# Editing an antibody Fv against the killer suppression protein HigA

The target is the killer suppression protein HigA from Verrucomicrobiaceae, whose residues appear without a chain prefix: MLVHFRNTKIEKEFSSEKELARAYGAEQGRILMRRVTELRAARCLAHLRLLPQLRAHELTGDRQGQISITVRHPHRLILLVAHEPEPHKADGGLDWEAVTEITIFEVVDYH

The starting Fv has heavy (HC) and light (LC) chains, each numbered sequentially: VH: QVQLQESGPGLVKPSETLSLTCAVSGHPITGNYLWGWIRQPPGRGLEWIGSISVSGKTYTNPSLKSRATISVDTSKNQFSLKLNSVTAADTAVYYCARIRLDFGHVSYWGQGTLVTVSS VL: DIQLTQSPSFLSASVGDRVTIICRASQGGDSYHAWYQQKPGKAPKLLIYANNRLRSGVPSRFSGSGSGTEFTLTISSLQPEDFATYYCQQSDNGSLTFGQGTKVEIK

A model of the two together, with the target as the first chain:
Amino acid sequence: MLVHFRNTKIEKEFSSEKELARAYGAEQGRILMRRVTELRAARCLAHLRLLPQLRAHELTGDRQGQISITVRHPHRLILLVAHEPEPHKADGGLDWEAVTEITIFEVVDYH
Amino acid sequence: QVQLQESGPGLVKPSETLSLTCAVSGHPITGNYLWGWIRQPPGRGLEWIGSISVSGKTYTNPSLKSRATISVDTSKNQFSLKLNSVTAADTAVYYCARIRLDFGHVSYWGQGTLVTVSS
Amino acid sequence: DIQLTQSPSFLSASVGDRVTIICRASQGGDSYHAWYQQKPGKAPKLLIYANNRLRSGVPSRFSGSGSGTEFTLTISSLQPEDFATYYCQQSDNGSLTFGQGTKVEIK
Repeated sequence: MLVHFRNTKIEKEFSSEKELARAYGAEQGRILMRRVTELRAARCLAHLRLLPQLRAHELTGDRQGQISITVRHPHRLILLVAHEPEPHKADGGLDWEAVTEITIFEVVDYH
Repeated sequence: QVQLQESGPGLVKPSETLSLTCAVSGHPITGNYLWGWIRQPPGRGLEWIGSISVSGKTYTNPSLKSRATISVDTSKNQFSLKLNSVTAADTAVYYCARIRLDFGHVSYWGQGTLVTVSS
Repeated sequence: DIQLTQSPSFLSASVGDRVTIICRASQGGDSYHAWYQQKPGKAPKLLIYANNRLRSGVPSRFSGSGSGTEFTLTISSLQPEDFATYYCQQSDNGSLTFGQGTKVEIK
């Protein structure tokens, strides 16, 4: 997929494993680098379901419309769907097969 | 096809409250965006008034923070602006806007509605 | 409290000219920059977002560049339909700031 970043600070943090380690620590940095590689290699959002360790899913409440994937516990990597309009199925659900561009939004403690 | 449409009175008396509603069609109000108000006095530049998230968190221009209230109604797919104690300086075209939460740009503008403050 | 200053405020140019508009931020930051075109009586139209990304449907003669406190909109070969007012914009922690605008007239 095409991977975008929330802002220039996040883009710099994700520019190398060294910068990720500086921002998030060595272990989290390695995991985040792997996640970016997996996101870039995936054809669409639906392909992330072939990687069950990611536990990719849609968020609710204040984060409705956002996607969560697993990084180093207790943190999650939050993604936005970078399409306009967002691709929806006839039933109104997000069309994961049609999502080919995403934004890395933030790393959060979700618990 | 996302569309934003402003509605409200085009004429407001000084000291009264300016009240506008933006109807969003084509997609629901979601967490990938902020929903905002931007104004432009005749022949002048653009001024951001404020924005609201789907959860109701607001961001307001410090110069207008004491007078501006923004609200969202997700069940009606609408968001609103109230601007208290208006003067002639508040005469402007008012735009509602959908703003990307990640990149911070305005992805869609309403058509704009002229609000004149006159006695 | 970022202020954006555009230069020039007014520009007169011929069809085919290369046009450059500069936007300077009062402070450096991590935020992305955007550019809008506005014609009289119409809402602004997004041209460039995320510093240098062209919005779908915008002609390739438009480009954006810059970093830090200086950002540039370039029109590589000015066309008659490009006379308009151009605005730069930045967001910071949910707040939006616009430049004062640059009016472009065709000679």

All structures, and every verdict on whether an edit helps, harms or preserves binding, come from computation rather than measurement.

## 1. The heavy-chain loops

HC G31->A + HC S55->T + HC R100->Y ranks far worse than the starting design, which remains the current lead. Originally, the HC G31 backbone hydrogen-bonds to Q66, HC S55 grazes D62, and HC R100 hydrogen-bonds to the V81 backbone. The mutant cannot be placed reliably on the target, so its contacts offer no explanation.

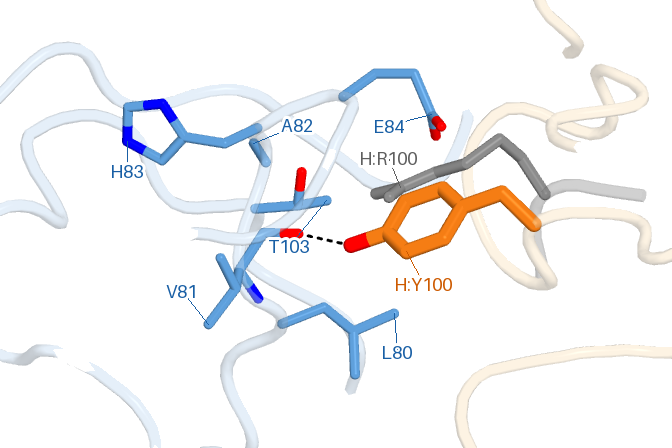
HC R100->Y near target V81, A82 and E84, with the old side chain gray, the new one orange and target residues blue. Throughout, dashed lines are the polar contacts of just the one model drawn; the text goes by what most predictions agree on, which may be fewer bonds.

## 2. CDR-H1, CDR-H2 and CDR-L1

With HC N32->A + HC V54->L + LC S31->D, predicted affinity increases, and this mutant becomes the current lead. HC A32 packs against G65 in place of the asparagine's hydrogen bond to that backbone. The longer HC L54 turns a glancing contact with D62 into packing, and LC D31 just reaches N7. A closer fit to the D62–G65 loop may explain the gain.

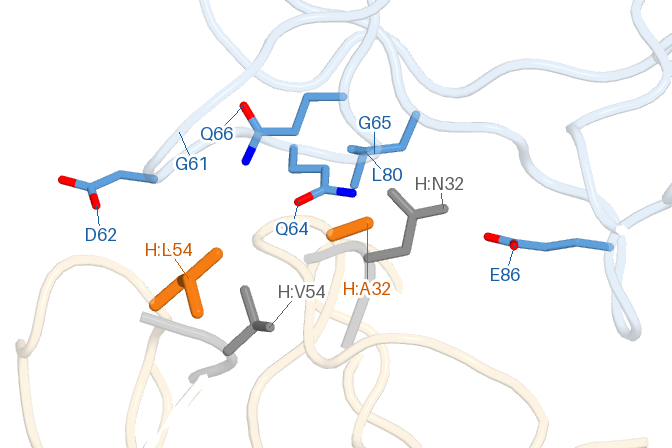
HC N32->A + HC V54->L beside target D62, Q64 and G65.

## 3. CDR-H3 and CDR-L1

HC F103->I + HC Y108->H + LC D30->E is predicted to be severely damaging and is discarded. The HC F103 ring lies against H4 and A82, whereas isoleucine only brushes T103. HC H108 loses a faint contact with P85. LC D30 hydrogen-bonds to T8 and packs against N7 and K9; glutamate keeps none of this, suggesting that the same charge cannot make up for a different length.

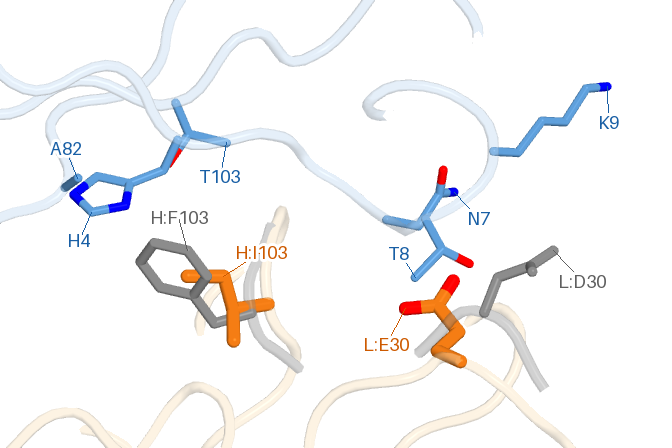
LC D30->E + HC F103->I with target H4, N7, T8, K9 and A82.

## 4. CDR-H2, CDR-L1 and the light-chain framework

Predicted affinity decreases sharply for HC L54->V + LC Y32->V + LC Y49->F, so the current lead stands. HC V54 still meets D62, and LC F49 gains packing against E84. However, LC V32 loses the tyrosine's hydrogen bond to the F5 backbone and its packing against R6 and N7, while neighbouring LC D30 loosens. Removing the tyrosine is the likeliest cause.

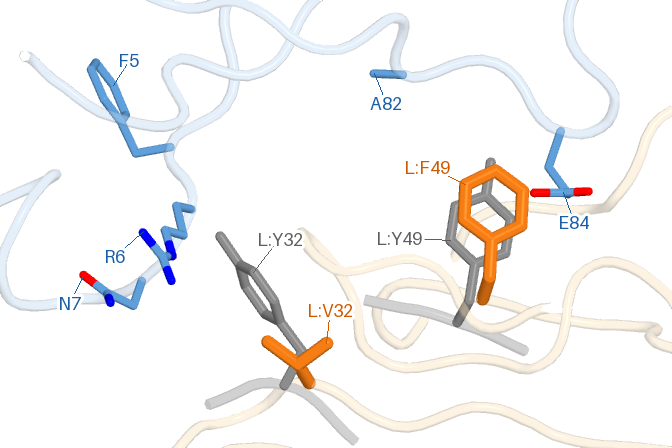
LC Y32->V + LC Y49->F with target F5, R6, N7 and E84.

## 5. CDR-H3 and CDR-L2

HC D102->E + HC Y108->I + LC R55->G ranks far worse and is dropped. HC E102 still packs against the strand residues L80 and T103 but lacks the aspartate's hydrogen bond to T103. The other edits remove light contacts with P85 and E84, respectively. The longer acid may fit poorly, although these modest changes do not fully explain so large a fall.

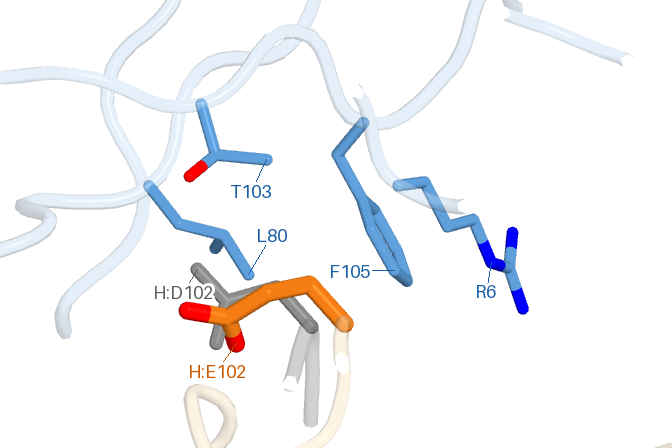
HC D102->E near target L80, T103 and F105.

## 6. CDR-H3 and CDR-L2

The pair HC R100->M + LC S56->Q is predicted to be strongly deleterious and is not kept. Methionine has no side-chain donor to replace the arginine's hydrogen bond to the V81 backbone, and only skims E84. LC Q56 gains packing against P85, and HC H105 bonds to E84, but these apparently cannot offset the lost anchor.

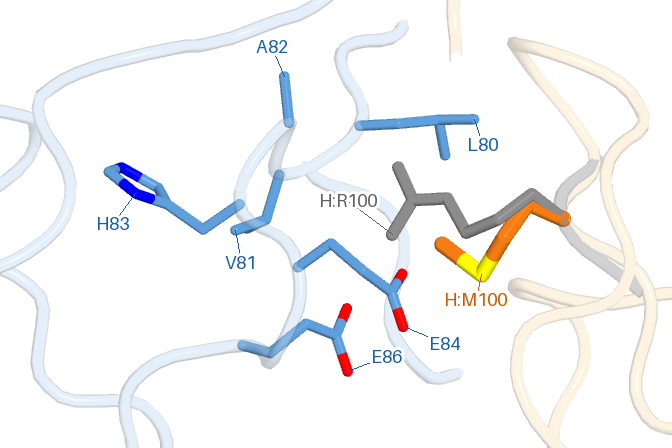
HC R100->M beside target V81, A82, H83 and E84.

## 7. CDR-H1 and CDR-H2

HC W35->Y + HC Y59->N is predicted to be advantageous and becomes the current lead. Neither position makes steady target contact before or after. Elsewhere, HC H27 gains a hydrogen bond and packing with H88, and HC L101 settles against L80. The smaller side chains may let the loops shift, but any effect appears indirect.

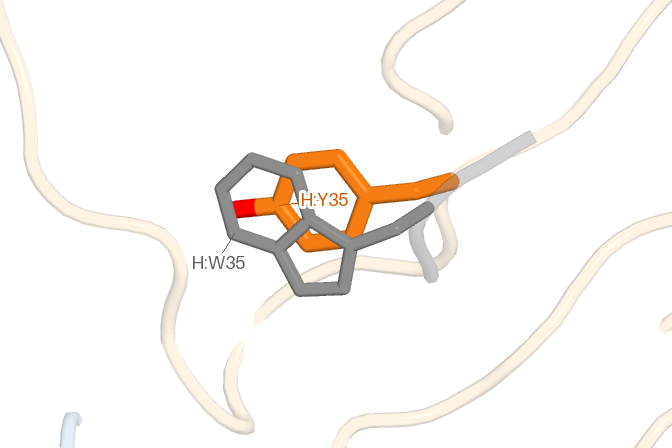
HC W35->Y, with no target residue close enough to be drawn.

## 8. CDR-H1 and CDR-L3

HC T30->N + LC G94->Y is predicted to be neutral, leaving the current lead in place. HC N30 retains the threonine's loose contact with Q64 and G65 and also brushes E86. LC Y94 hydrogen-bonds to R6, which glycine did not reach. An added hydrogen bond thus need not improve a design.

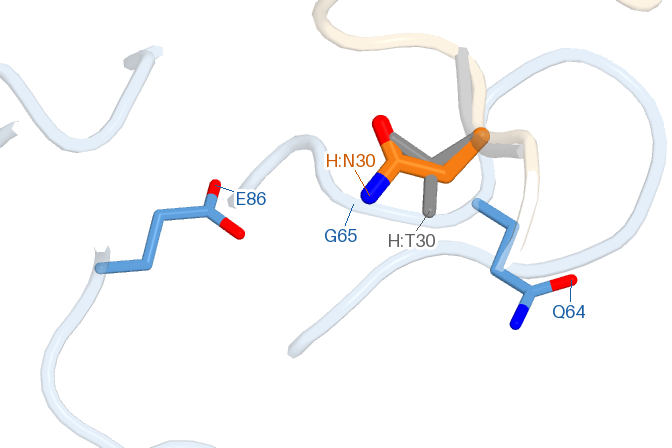
HC T30->N near target Q64, G65 and E86.

## 9. CDR-H2, CDR-L1 and CDR-L2

HC K57->T + LC D31->N + LC R53->N ranks worse and is set aside. HC position 57 stays clear of the target, while LC N31 loses a slight contact with N7. LC R53 packs and hydrogen-bonds with H4 and forms a salt bridge with E101; the short, neutral asparagine merely grazes H4. That is the most visible loss, though its cost is not isolated.

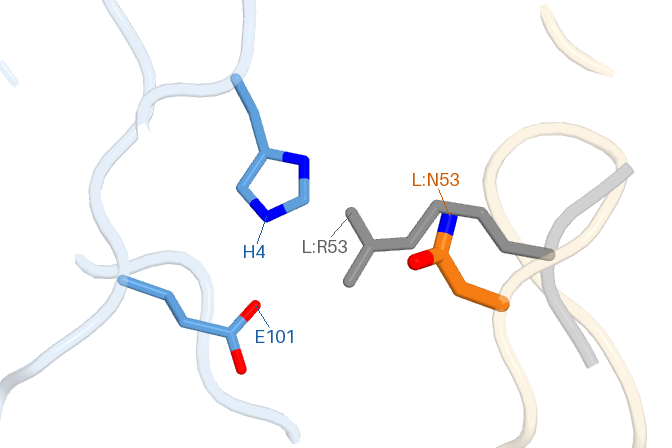
LC R53->N with target H4 and E101.

## 10. CDR-H1 and CDR-L1

Predicted affinity increases with HC T30->N + HC Y33->R + LC G29->S, and the mutant takes over as the current lead. HC N30 now hydrogen-bonds to E86. Where HC Y33 packed and hydrogen-bonded with E86, arginine forms salt bridges with E84 and E86, and HC R98 also pairs with E86. LC S29, like glycine, only brushes T8. Positive charge plausibly complements this acidic loop, but no edit can take sole credit.

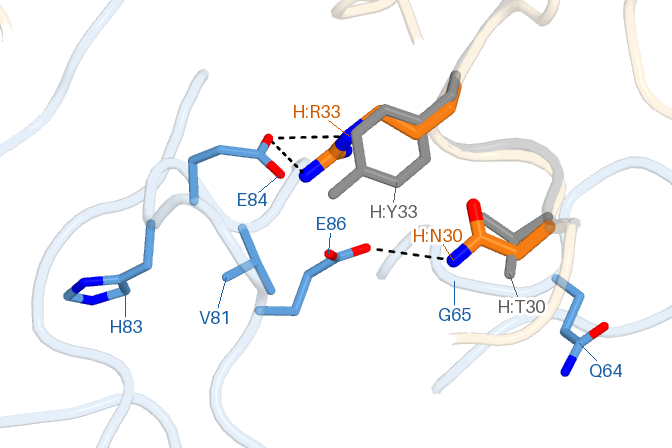
HC Y33->R + HC T30->N near target Q64, E84 and E86.

## 11. CDR-H1

HC N30->T + HC A32->S is predicted to be tolerated, with no gain to displace the current lead. HC T30 bonds to Q64 instead of E86. HC S32 keeps the backbone bond to Q64 and trades packing against G65 for a hydrogen bond to E86. The serine may simply take over the asparagine's role.

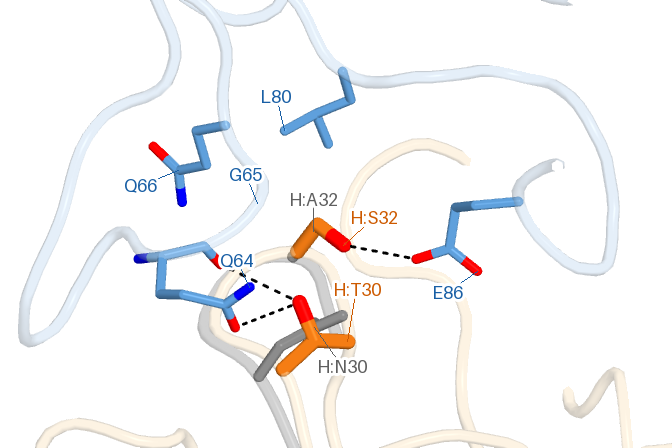
HC A32->S + HC N30->T with target Q64, G65 and E86.

## 12. CDR-H1 and CDR-H3

HC I29->P + HC N30->K + HC R100->I ranks far worse and is discarded. In the current lead, HC R100 hydrogen-bonds to the V81 and H83 backbones, packs against A82 and pairs with E84; isoleucine only skims E84. HC P29 gains packing with E86 and H88, but HC K30 loses the E86 bond and HC G31 releases Q64 and Q66. Disruption of both loops probably contributes.

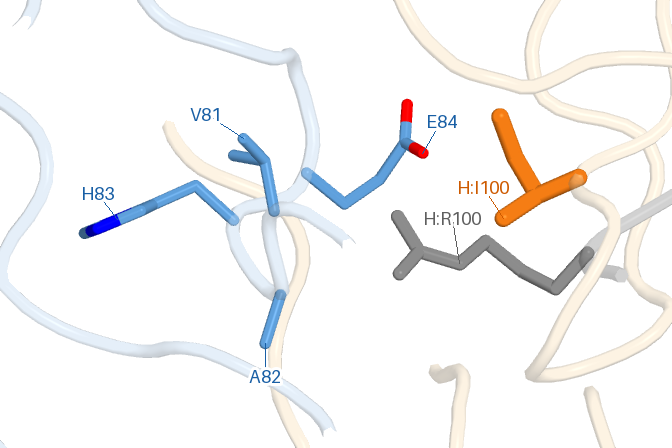
HC R100->I beside target V81, A82, H83 and E84.

## 13. CDR-H3

For HC L101->P + HC F103->H + HC Y108->F, predicted affinity decreases, so the current lead is retained. HC P101 preserves packing against L80 and F105, and HC F108 against E84. HC H103 exchanges packing with H4 and A82 for a hydrogen bond to the F5 backbone. A more polar ring may suit this site less, though proline could also strain the loop.

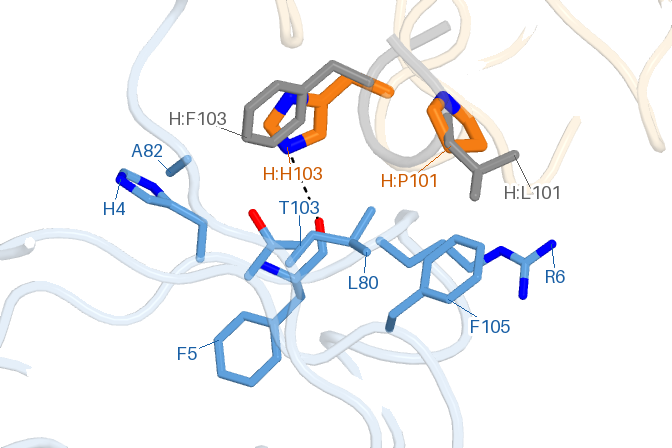
HC F103->H + HC L101->P with target H4, F5, L80, A82 and F105.

## 14. CDR-H1 and CDR-L2

HC N30->S + HC R33->F + LC R53->L ranks about level with the current lead and is not adopted. HC S30 bonds to the Q64 backbone instead of E86, HC F33 replaces the salt bridges with packing against E86, and LC L53 keeps only a glancing contact with H4. Neither arginine appears indispensable, and the loss in mutant 9 cannot simply be blamed on removing the charge of LC R53.

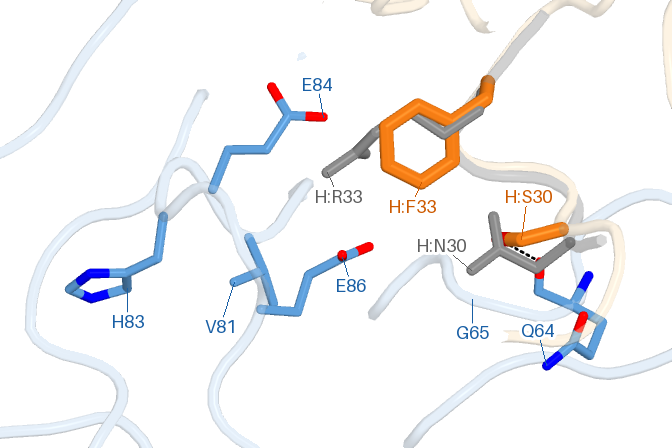
HC R33->F + HC N30->S near target Q64, E84 and E86.

## 15. CDR-H1 and CDR-H3

HC R33->L + HC R100->S + HC F103->Y is predicted to be highly damaging and is dropped. HC L33 and HC S100 both lose steady target contact, and HC R98 parts from E86. HC Y103 leaves H4 and A82 to pack and hydrogen-bond with T103. Since HC R33 was replaceable in mutant 14, the CDR-H3 edits are the stronger suspects, though leucine may not substitute as phenylalanine does.

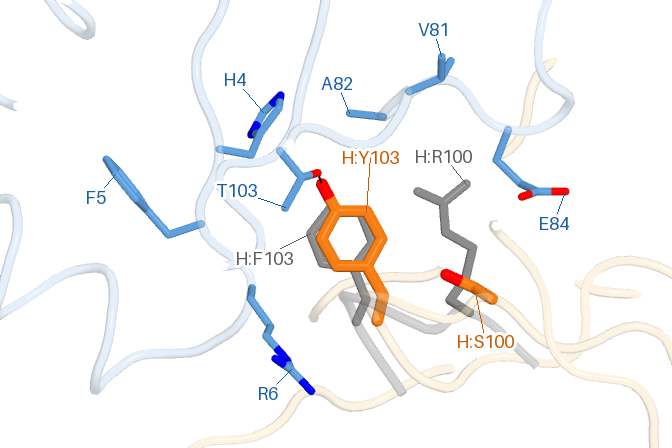
HC F103->Y + HC R100->S with target H4, V81, A82, E84 and T103.

## 16. CDR-H3

A steep decrease in predicted affinity follows HC R100->G + HC D102->T, and the current lead is unchanged. Glycine abandons the arginine's hold on V81 through E84. Threonine packs against T103 but loses the hydrogen bond and the contact with L80. HC H105 moves onto E84, apparently without compensating.

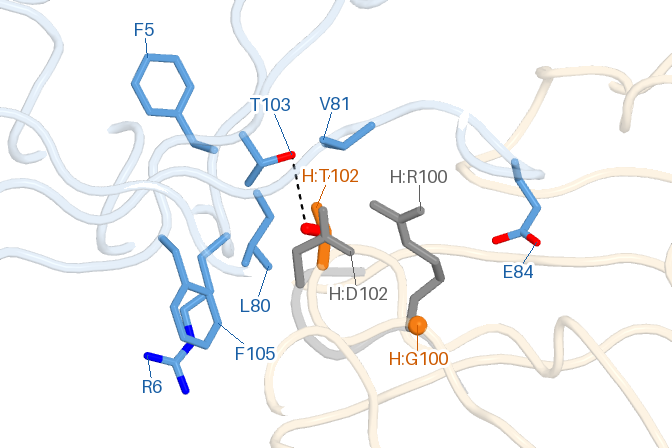
HC D102->T + HC R100->G with target L80, V81, E84 and T103.

## 17. CDR-L1

LC D31->I + LC Y32->L is predicted to be deleterious and is not carried forward. Isoleucine loses the hydrogen bond that LC D31 now makes to N7. Leucine still packs against N7 but gives up F5 and R6, including the bond to the F5 backbone. As in mutant 4, an aliphatic side chain seems a poor substitute for the tyrosine's ring and hydroxyl.

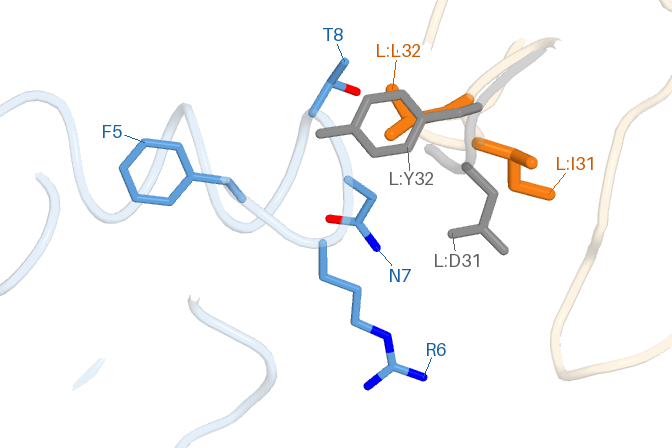
LC Y32->L + LC D31->I beside target F5, R6, N7 and T8.

## 18. CDR-H2, CDR-H3 and CDR-L1

HC L54->F + HC D102->N + LC D31->P ranks far worse and is discarded. HC F54 extends its packing from D62 to G61, and HC N102 keeps the aspartate's contacts while adding a bond to the V81 backbone. LC P31 loses the N7 bond, and the HC N30–E86 and HC R33–E84 interactions lapse. Lost charge or a proline-distorted CDR-L1 could matter, but the contacts do not explain the size of the drop.

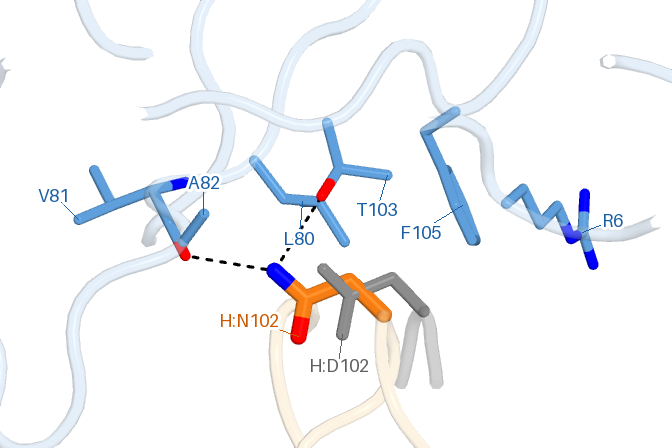
HC D102->N near target R6, L80, V81 and T103.

## What HigA asks of a binder

The best design is mutant 10, which accumulates the edits of mutants 2, 7 and 10 and ranks far better than the start, with a confidently predicted interface.

Its sequence is: VH: QVQLQESGPGLVKPSETLSLTCAVSGHPINGARLYGWIRQPPGRGLEWIGSISLSGKTNTNPSLKSRATISVDTSKNQFSLKLNSVTAADTAVYYCARIRLDFGHVSYWGQGTLVTVSS VL: DIQLTQSPSFLSASVGDRVTIICRASQGSDDYHAWYQQKPGKAPKLLIYANNRLRSGVPSRFSGSGSGTEFTLTISSLQPEDFATYYCQQSDNGSLTFGQGTKVEIK

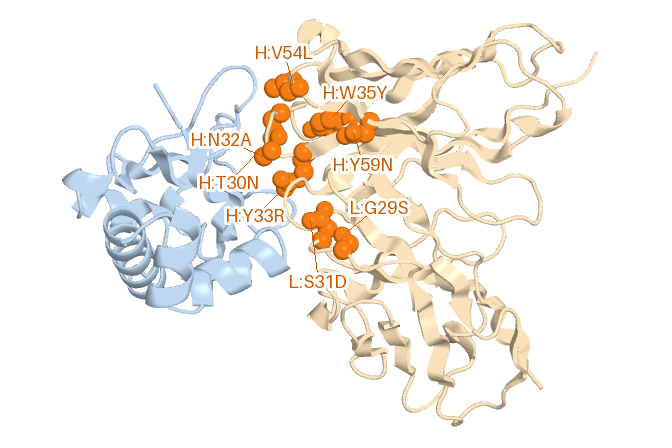
The final complex, with the target pale blue, the binder pale orange and side chains that differ from the start as orange spheres.

The predictions favor a core built on CDR-H3: arginine at HC 100 to reach the V81–H83 backbone and E84, a nonpolar HC 101 against L80 and F105, aspartate at HC 102 by T103, and phenylalanine at HC 103 against H4 and A82. On the light chain, they favor short acids at LC 30 and LC 31 and tyrosine at LC 32 along the F5–K9 stretch. Every mutant altering one of these residues in the current lead ranks worse, although always alongside other edits.

The margins appear more forgiving. Small side chains at HC 30 and HC 32 suit the Q64–G65 loop, with leucine at HC 54 against D62. The acidic E84–E86 loop is met by HC R98 and by arginine or phenylalanine at HC 33, and LC 53 accepts arginine or leucine. The predictions argue against lengthening the aspartates at HC 102 and LC 30, making LC 32 aliphatic and, most consistently, replacing HC R100, whatever contacts are gained elsewhere.